# Fitting an antibody to a charged site on a HicA toxin

How do you bind a surface that mixes opposite charges with small hydrophobic patches? This site on a bacterial addiction module toxin of the HicA family puts acidic side chains, an arginine and a leucine within one antibody's reach. Covering a charge strips away its water, so a binder has to offer a partner in return.

The target sequence is: MPKLPHLSGAAVVKALEKLGFVKVRQSGSHVIMRRGSKGCVVPMHGEVKVGTLAGLLRQADISPDEFIAVL

The starting antibody Fv is: VH: QVQLQQSGPRLVRPSQTLSLTCAISGDSVSGRVYYWNWIRQSPSRGLEWLGYTYLASSQKNDYAVSVKSRITVNPDTSRNQFTLQLNSVTPEDTALYYCARRRIGGPLEYWGQGTLVTVSS VL: QSALTQPASVSGSPGQSITISCTGTSSDVGRLDPVSWYQQHPDKAPKVLLYYDSKRASGVSSRFSGSKSGNTASLTISGLQAEDQADYHCSSLLNFRRIVFGGGTKLTVL

Here is the predicted structure of the unmutated complex.
């Protein structure tokens, strides 16, 4: 399993947009994103902890390999 | 250089299973960033995507709604190939079948040579 | 049935520019899904020209350009040449995994 990088919330959003996710809304410090029936919530921190990133990718049904491929 | 070489029968009887193989050279079916696809083409329907296999930590598949009840696409890591099985064929399944590789987010960049399959009594 | 609508045929003279359209419904060609274009000569497999709406594949001439606005994508071929006579297919990469194709457009160079 590839190692997930340390990224800002903004960088995570950009990568998810390359994978076809759309910002649905922003609620305070986090952005809600969707693609079809799948979605996730991205905390807009300067650094998203790797465990948090792994969790949101699982919610979004995105493998680490797919995510890293668009960085 | 990546090449996709197709093989399989060119004539299949109605109700039988159509089985095709796509052998990969210059790359690996377990490459983790590739979707391995089957597409077919006929004069009446044009190009029609059938489905893929994606092999990362586990195998993921998706199929076109029109065939999803009859289709299976599988990787074979030991032979570095992937296969199409289409069950219960009818003459409507007569087409030129292609395999093709797509990188995550990208286009169908490498295509096999095509296999014309006729479904007929 | 094709999920994306293309004109069945277009024609142009050498040196002209032509445009081929690809129109989806609300679920096919949307702002979420990238469009690719493929060229297919007789008896050959399709060859990718463009992906991500407008990015040229390696080795593809700058005479080929693409755009997308709303539910319509366009392939433009400038400086039309005899070798451009072929079938052209658009595709949409639905949810970045599933592929739908247009019905195809036959380009005749007169």
């Amino acid at each position: 399993m590839p190692k997930l990088p340390h990224l800002s919330g903004a960088a995570v959003v950009k990568a998810l947009e390359k994978l076809g996710f759309v910002k649905v809304r922003q609620s305070g410090s986090h952005v809600i994103m969707r693609r079809g029936s799948k979605g996730c919530v991205v905390p807009m921190h300067g650094e998203v902890k790797v465990g948090t990133l792994a969790g949101l990718l699982r919610q979004a049904d995105i493998s680490p390999d797919e995510f890293i491929a668009v960085l | 250089q990546v090449q996709l070489q197709q093989s399989g029968p060119r004539l299949v009887r109605p109700s039988q299973t159509l089985s095709l193989t796509c052998a990969i050279s210059g790359d690996s079916v377990s490459g983790r960033v590739y979707y391995w696809n089957w597409i077919r083409q006929s004069p009446s329907r044009g190009l029609e995507w059938l489905g893929y296999t994606y092999l990362a930590s586990s195998q993921k598949n998706d199929y076109a709604v029109s065939v999803k009840s009859r289709i299976t696409v599988n990787p074979d890591t030991s032979r570095n190939q992937f296969t199409l099985q289409l069950n219960s064929v009818t003459p409507e399944d007569t087409a030129l079948y292609y395999c093709a590789r797509r990188r995550i987010g990208g286009p169908l960049e490498y295509w096999g040579q095509g296999t014309l399959v006729t479904v007929s009594s | 049935q094709s999920a994306l609508t293309q004109p069945a045929s277009v024609s142009g003279s050498p040196g002209q520019s032509i445009t081929i359209s690809c129109t989806g419904t609300s679920s096919d060609v949307g702002r979420l899904d990238p469009v690719s274009w493929y060229q297919q000569h007789p008896d050959k497999a399709p060859k990718v020209l463009l992906y991500y709406d407008s990015k040229r594949a390696s080795g593809v001439s700058s005479r080929f350009s693409g755009s997308k606005s709303g539910n319509t994508a366009s392939l433009t071929i400038s400086g039309l040449q005899a070798e451009d006579q072929a079938d052209y297919h658009c595709s949409s990469l639905l949810n970045f995994r599933r592929i739908v194709f247009g019905g195809g457009t036959k380009l005749t160079v007169l």

All structures and changes in binding described here are computed, and none is measured. Numbering runs sequentially along each chain. Each mutant is built on, and compared with, the best design so far, called the template.

## CDR-H2 and CDR-L3

What happens with Y to N at heavy-chain position 54, in CDR-H2? The mutant underperforms in silico. The tyrosine hydrogen-bonds to target S63, whereas the asparagine mutant cannot be placed reliably on the target. A short amide may be too small here.

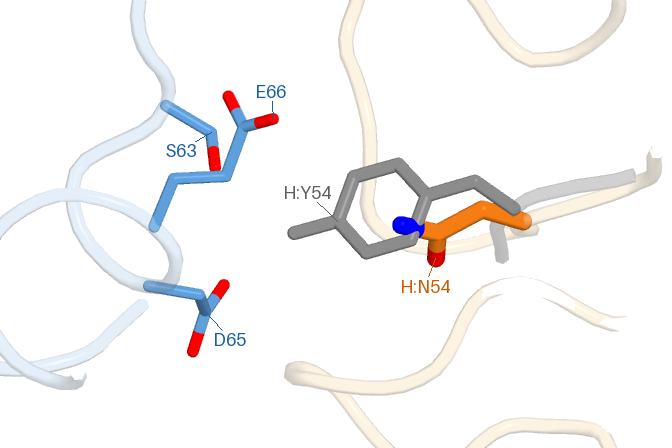
Heavy-chain Y to N at position 54 is overlaid on the template's pose near target S63, D65 and E66, with the old side chain gray, the new one orange and the target blue. Dashes in these pictures mark polar contacts in a single prediction; the text counts only contacts that most of the models share.

How about N to Q at light-chain position 95, in CDR-L3? The replacement is predicted to be neutral, so the template stays. A backbone hydrogen bond to target R35 gives way to packing against that arginine, and light-chain L32 leaves target V22. The changes may roughly cancel.

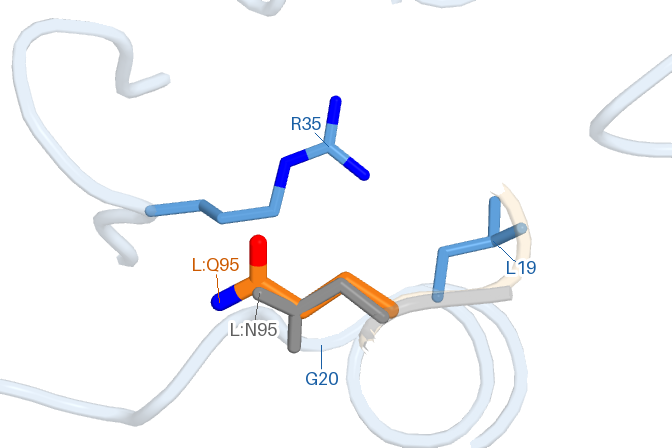
Light-chain N to Q at position 95 is shown with target L19, G20 and R35.

What if Y to W at heavy-chain position 54 accompanies L to D at light-chain position 93? The pair is predicted to boost binding greatly and becomes the template. Tryptophan trades the bond to target S63 for packing against the helical D65 and E66. In CDR-L3, where leucine has no lasting partner, aspartate forms a salt bridge with target R35.

The neighbours adjust too. Target D65 loses its salt bridge with heavy-chain R32 but gains one with heavy-chain K60, plus a hydrogen bond from heavy-chain S57. Light-chain L32 leaves target V22, and heavy-chain R102 approaches the like charge of target R35. A broader ring and a complementary charge both plausibly help, but their shares cannot be separated.

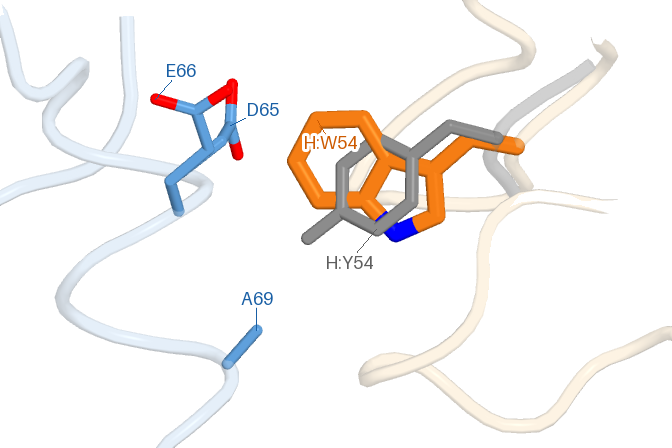
Heavy-chain Y to W at position 54 is shown with target D65, E66 and A69.

What does R to K at light-chain position 97 do? The modelled interaction gets weaker. Arginine pairs with target D61 and E66 and hydrogen-bonds to the D61 backbone, while lysine keeps only the E66 salt bridge. Arginine's wide guanidinium group probably spans partners that a single amine cannot.

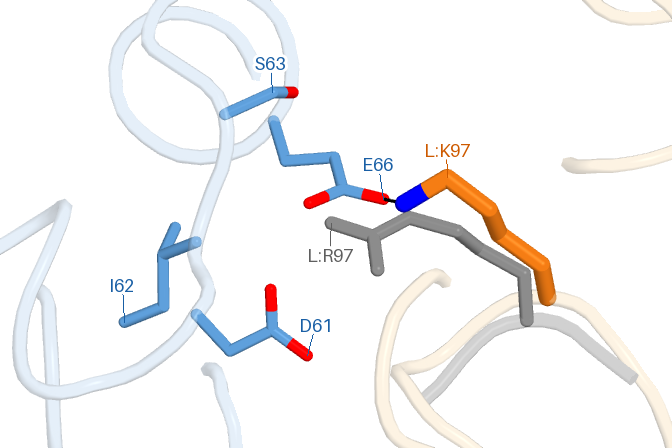
Light-chain R to K at position 97 appears beside target D61, S63 and E66.

## The heavy-chain loops and their light-chain neighbours

What follows from K to D at position 60 and G to Y at position 105, both heavy-chain replacements? The mutant is a much poorer predicted binder, with no dependable pose. In the template, the lysine pairs with target D65, and the CDR-H3 glycine's backbone hydrogen-bonds to target R35. Aspartate could repel D65, and tyrosine could crowd a spot where glycine needs little room.

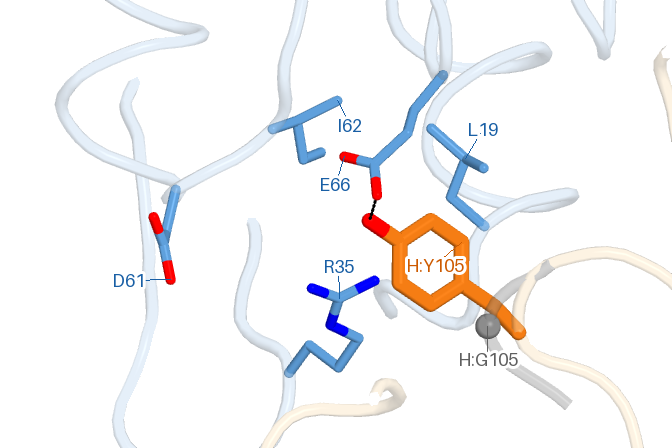
Heavy-chain G to Y at position 105 is drawn with target L19, R35, D61 and E66.

Does R to S at light-chain position 31, in CDR-L1, make a difference? Predicted binding is essentially unchanged, and the template keeps arginine. The old side chain only grazes target S37, and serine brushes target G36 and S37, suggesting a peripheral position.

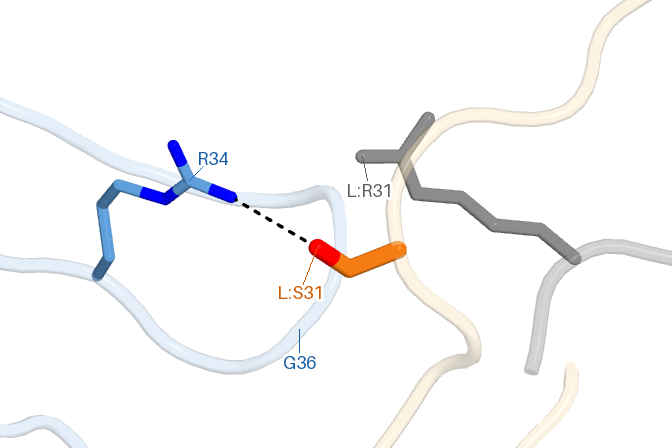
Light-chain R to S at position 31 is shown near target R34 and G36.

How does Y to R at heavy-chain position 35 fare alongside R to Q at light-chain position 97? The combination is predicted to be strongly deleterious. In CDR-H1, a hydrogen bond to target E66 becomes a salt bridge, but the glutamine offers only a hydrogen bond to E66 and abandons target D61. Heavy-chain I104 and G105 also lose their holds on target L19 and R35, respectively. New hydrogen bonds elsewhere apparently fail to compensate.

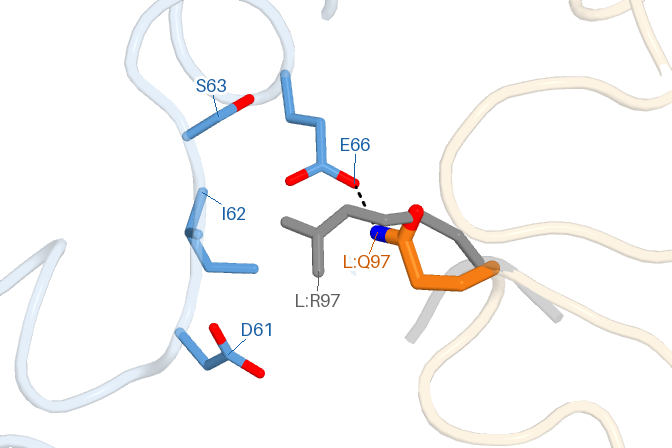
Light-chain R to Q at position 97 appears with target D61, S63 and E66.

## Around the target's G36 and S37 loop

What about R to E at position 31 with D to T at position 33, both in light-chain CDR-L1? Together they are predicted to diminish binding. Glutamate finds no steady partner. Aspartate lies against target G36 and S37 and hydrogen-bonds to the serine's backbone and side chain, whereas threonine merely skims G36. Those lost bonds may outweigh new contacts from light-chain L32 to target R34 and G36, and from light-chain Y52 to the backbone of target K18.

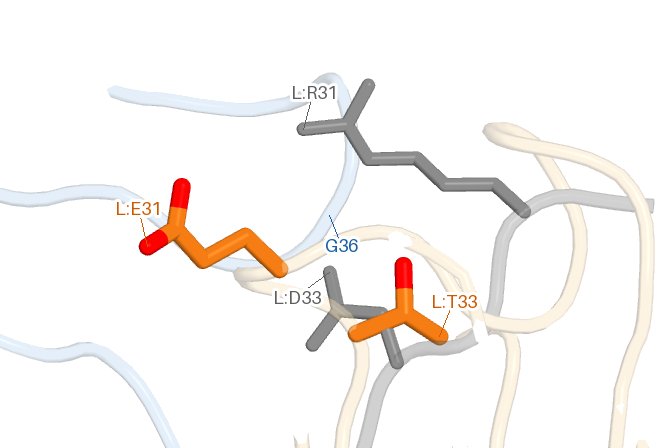
Light-chain R to E at position 31 and D to T at position 33 are drawn with target G36.

And if D to T at light-chain position 33 comes with R to S at light-chain position 97? The modelled interaction gets much weaker. Threonine again gives up the bonds to target S37, while serine, presumably too short, holds neither target D61 nor E66. Two polar anchors disappear together, although light-chain L32 and Y52 again pick up contacts.

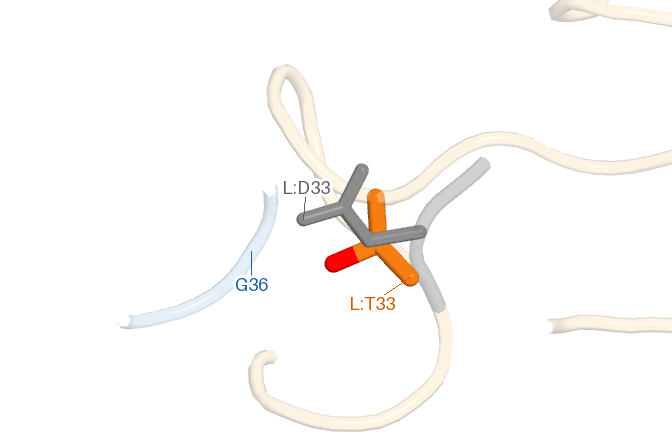
Light-chain D to T at position 33 is shown beside target G36.

What comes of I to W at heavy-chain position 104 plus F to Y at light-chain position 96? This mutant underperforms badly in silico. The original CDR-H3 and CDR-L3 residues both rest against target L19 and E66, with phenylalanine also reaching target R35. Larger, more polar side chains may overfill this shared space, though without a trustworthy pose that remains a guess.

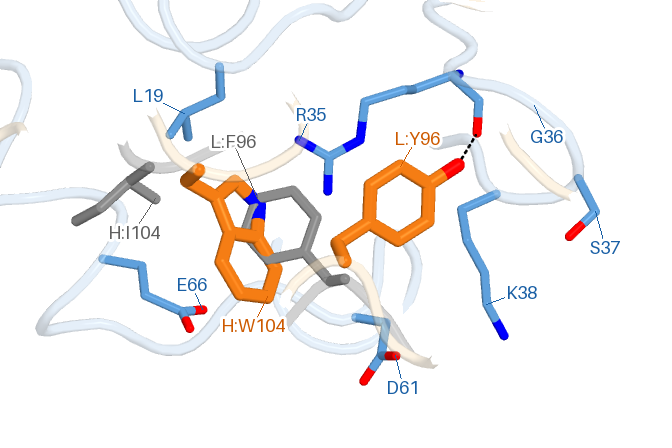
Heavy-chain I to W at position 104 and light-chain F to Y at position 96 appear with target L19, R35 and E66.

How is D to N at light-chain position 33 received? It is predicted to be neutral, and aspartate stays. Asparagine loses some packing but preserves both hydrogen bonds to target S37. Together with the threonine mutants, this suggests that hydrogen-bond geometry matters more here than charge.

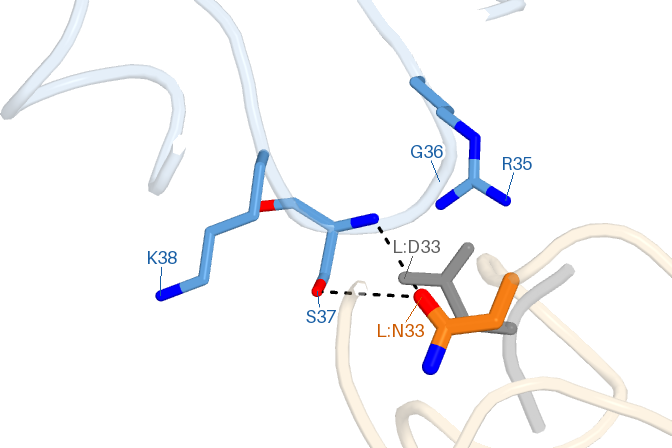
Light-chain D to N at position 33 is drawn with target R35 through K38.

## The target's helices and R35 strand

What is the effect of the heavy-chain replacements V to A at position 33 and W to G at position 54? The result is a poorer predicted binder. The CDR-H1 valine covers target A69 and V70, while alanine hardly reaches A69. Glycine loses tryptophan's packing on target D65 and E66. Heavy-chain S57 and K60 also release D65, and heavy-chain I104 leaves target L19. Bulk against the helix may support the surrounding contacts.

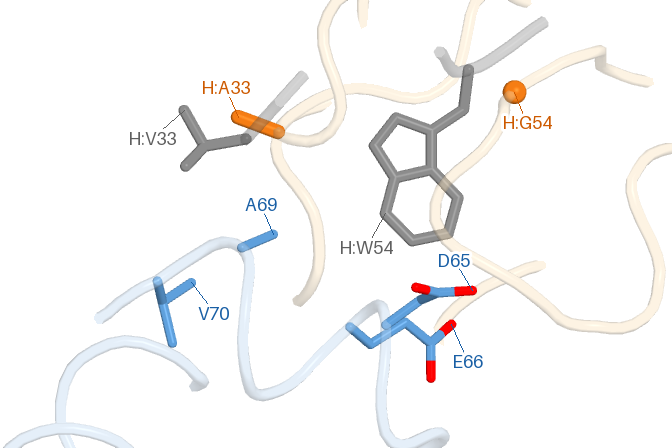
Heavy-chain V to A at position 33 and W to G at position 54 are shown with target D65, E66, A69 and V70.

Where does F to M at light-chain position 96 lead? It is predicted to be beneficial and enters the template. Methionine keeps the packing against target L19 and R35 and drops that against target E66. The contacts alone do not explain the gain, but a flexible chain may fit more comfortably than a rigid ring.

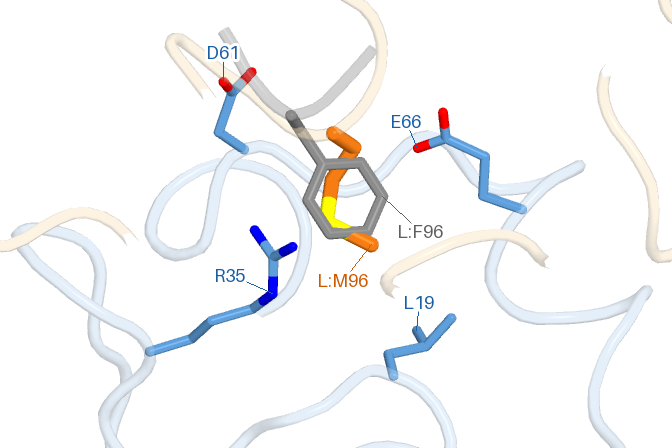
Light-chain F to M at position 96 appears among target L19, R35, D61 and E66.

What happens with D to L at position 93 and N to Y at position 95, both in light-chain CDR-L3? They are predicted to diminish binding sharply. Leucine cannot keep the salt bridge to target R35, and tyrosine, like asparagine, only brushes target D61. Hydrogen bonds to the target backbone also vanish, from heavy-chain R103 to K18 and from light-chain R97 to D61. The lost charge pair is a likely cause, though tyrosine may contribute.

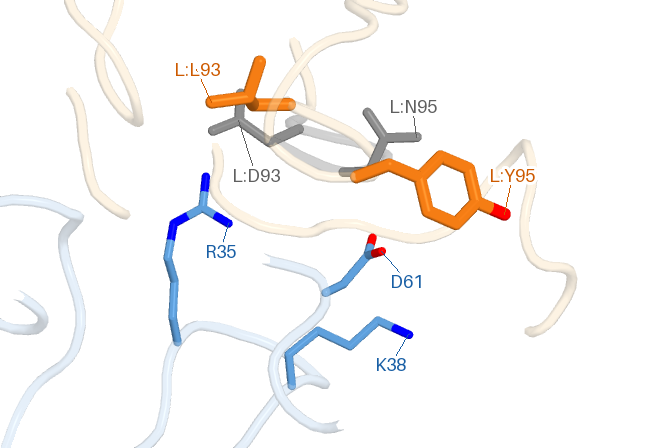
Light-chain D to L at position 93 and N to Y at position 95 are drawn with target R35, K38 and D61.

How about P to V at light-chain position 34, in CDR-L1? The mutant outperforms the template in silico and takes its place. Both residues sit against target R35, but with valine the adjacent light-chain D33 gains packing against target S37. Removing proline's backbone constraint may let the loop settle closer.

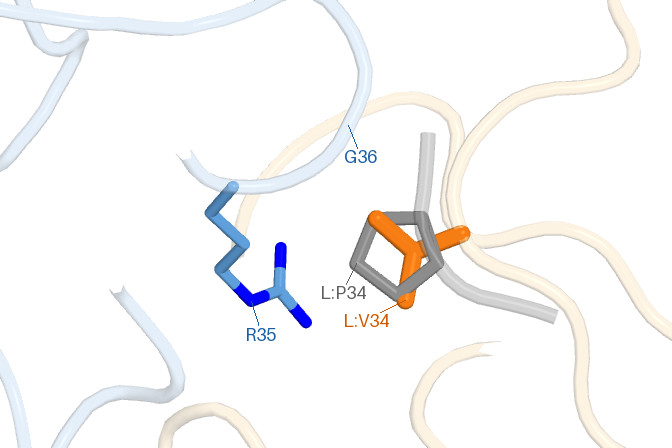
Light-chain P to V at position 34 is shown beside target R35 and G36.

What do I to L at heavy-chain position 104 and R to N at light-chain position 97 do together? The modelled interaction gets weaker. Leucine retains isoleucine's contacts with target L19 and E66, but asparagine loses arginine's grip on target D61 and E66. That loss is the likelier cause, and new packing by light-chain M96 on target E66 seems insufficient to offset it.

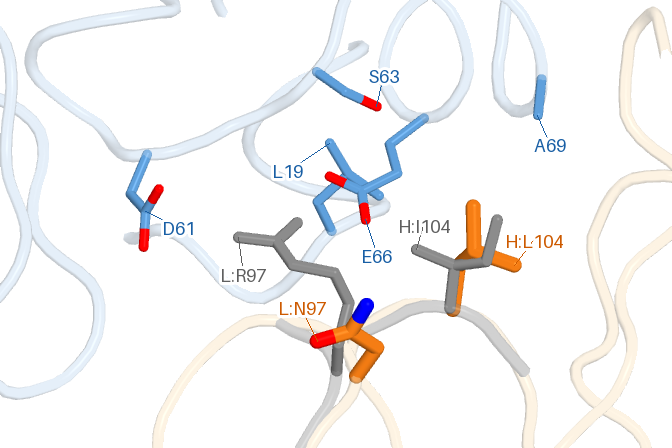
Heavy-chain I to L at position 104 and light-chain R to N at position 97 appear with target L19, D61 and E66.

## The whole interface

The best design carries heavy-chain W54 and light-chain V34, D93 and M96. It is a far better predicted binder than the start, with a confidently modelled interface.

Its sequence is: VH: QVQLQQSGPRLVRPSQTLSLTCAISGDSVSGRVYYWNWIRQSPSRGLEWLGYTWLASSQKNDYAVSVKSRITVNPDTSRNQFTLQLNSVTPEDTALYYCARRRIGGPLEYWGQGTLVTVSS VL: QSALTQPASVSGSPGQSITISCTGTSSDVGRLDVVSWYQQHPDKAPKVLLYYDSKRASGVSSRFSGSKSGNTASLTISGLQAEDQADYHCSSDLNMRRIVFGGGTKLTVL

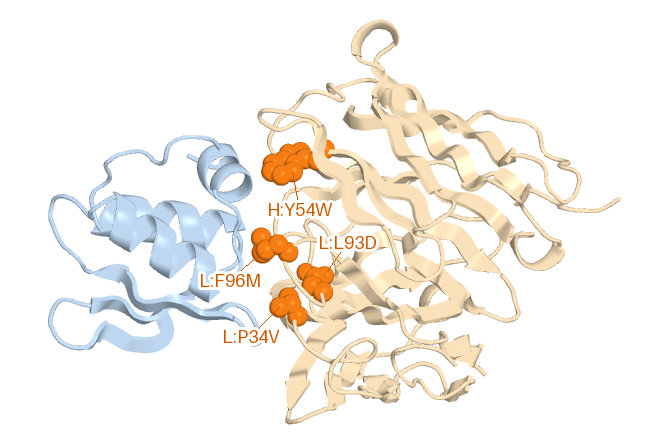
The final complex shows the target in pale blue, the binder in pale orange and the side chains that differ from the start as orange spheres.

Along the target's acidic helix, the predictions favor packing surrounded by polar partners. A large aromatic at heavy-chain position 54 lies over target D65 and E66, with hydrogen bonds from heavy-chain Y35 and S57 and a positive charge from heavy-chain K60, while heavy-chain V33 covers target A69 and V70. At light-chain position 97 they favor arginine, which links target D61 and E66 as even lysine does not.

Around target R35, they favor an acid at light-chain position 93, valine at light-chain position 34 and the glycine backbone at heavy-chain position 105. Aspartate or asparagine at light-chain position 33 suits target S37, and medium-sized hydrophobic residues, heavy-chain I104 and light-chain M96, suit target L19.

The predictions argue against removing the salt bridges, shrinking heavy-chain W54 or adding bulky rings near target L19 and R35, though much of that evidence comes from paired replacements.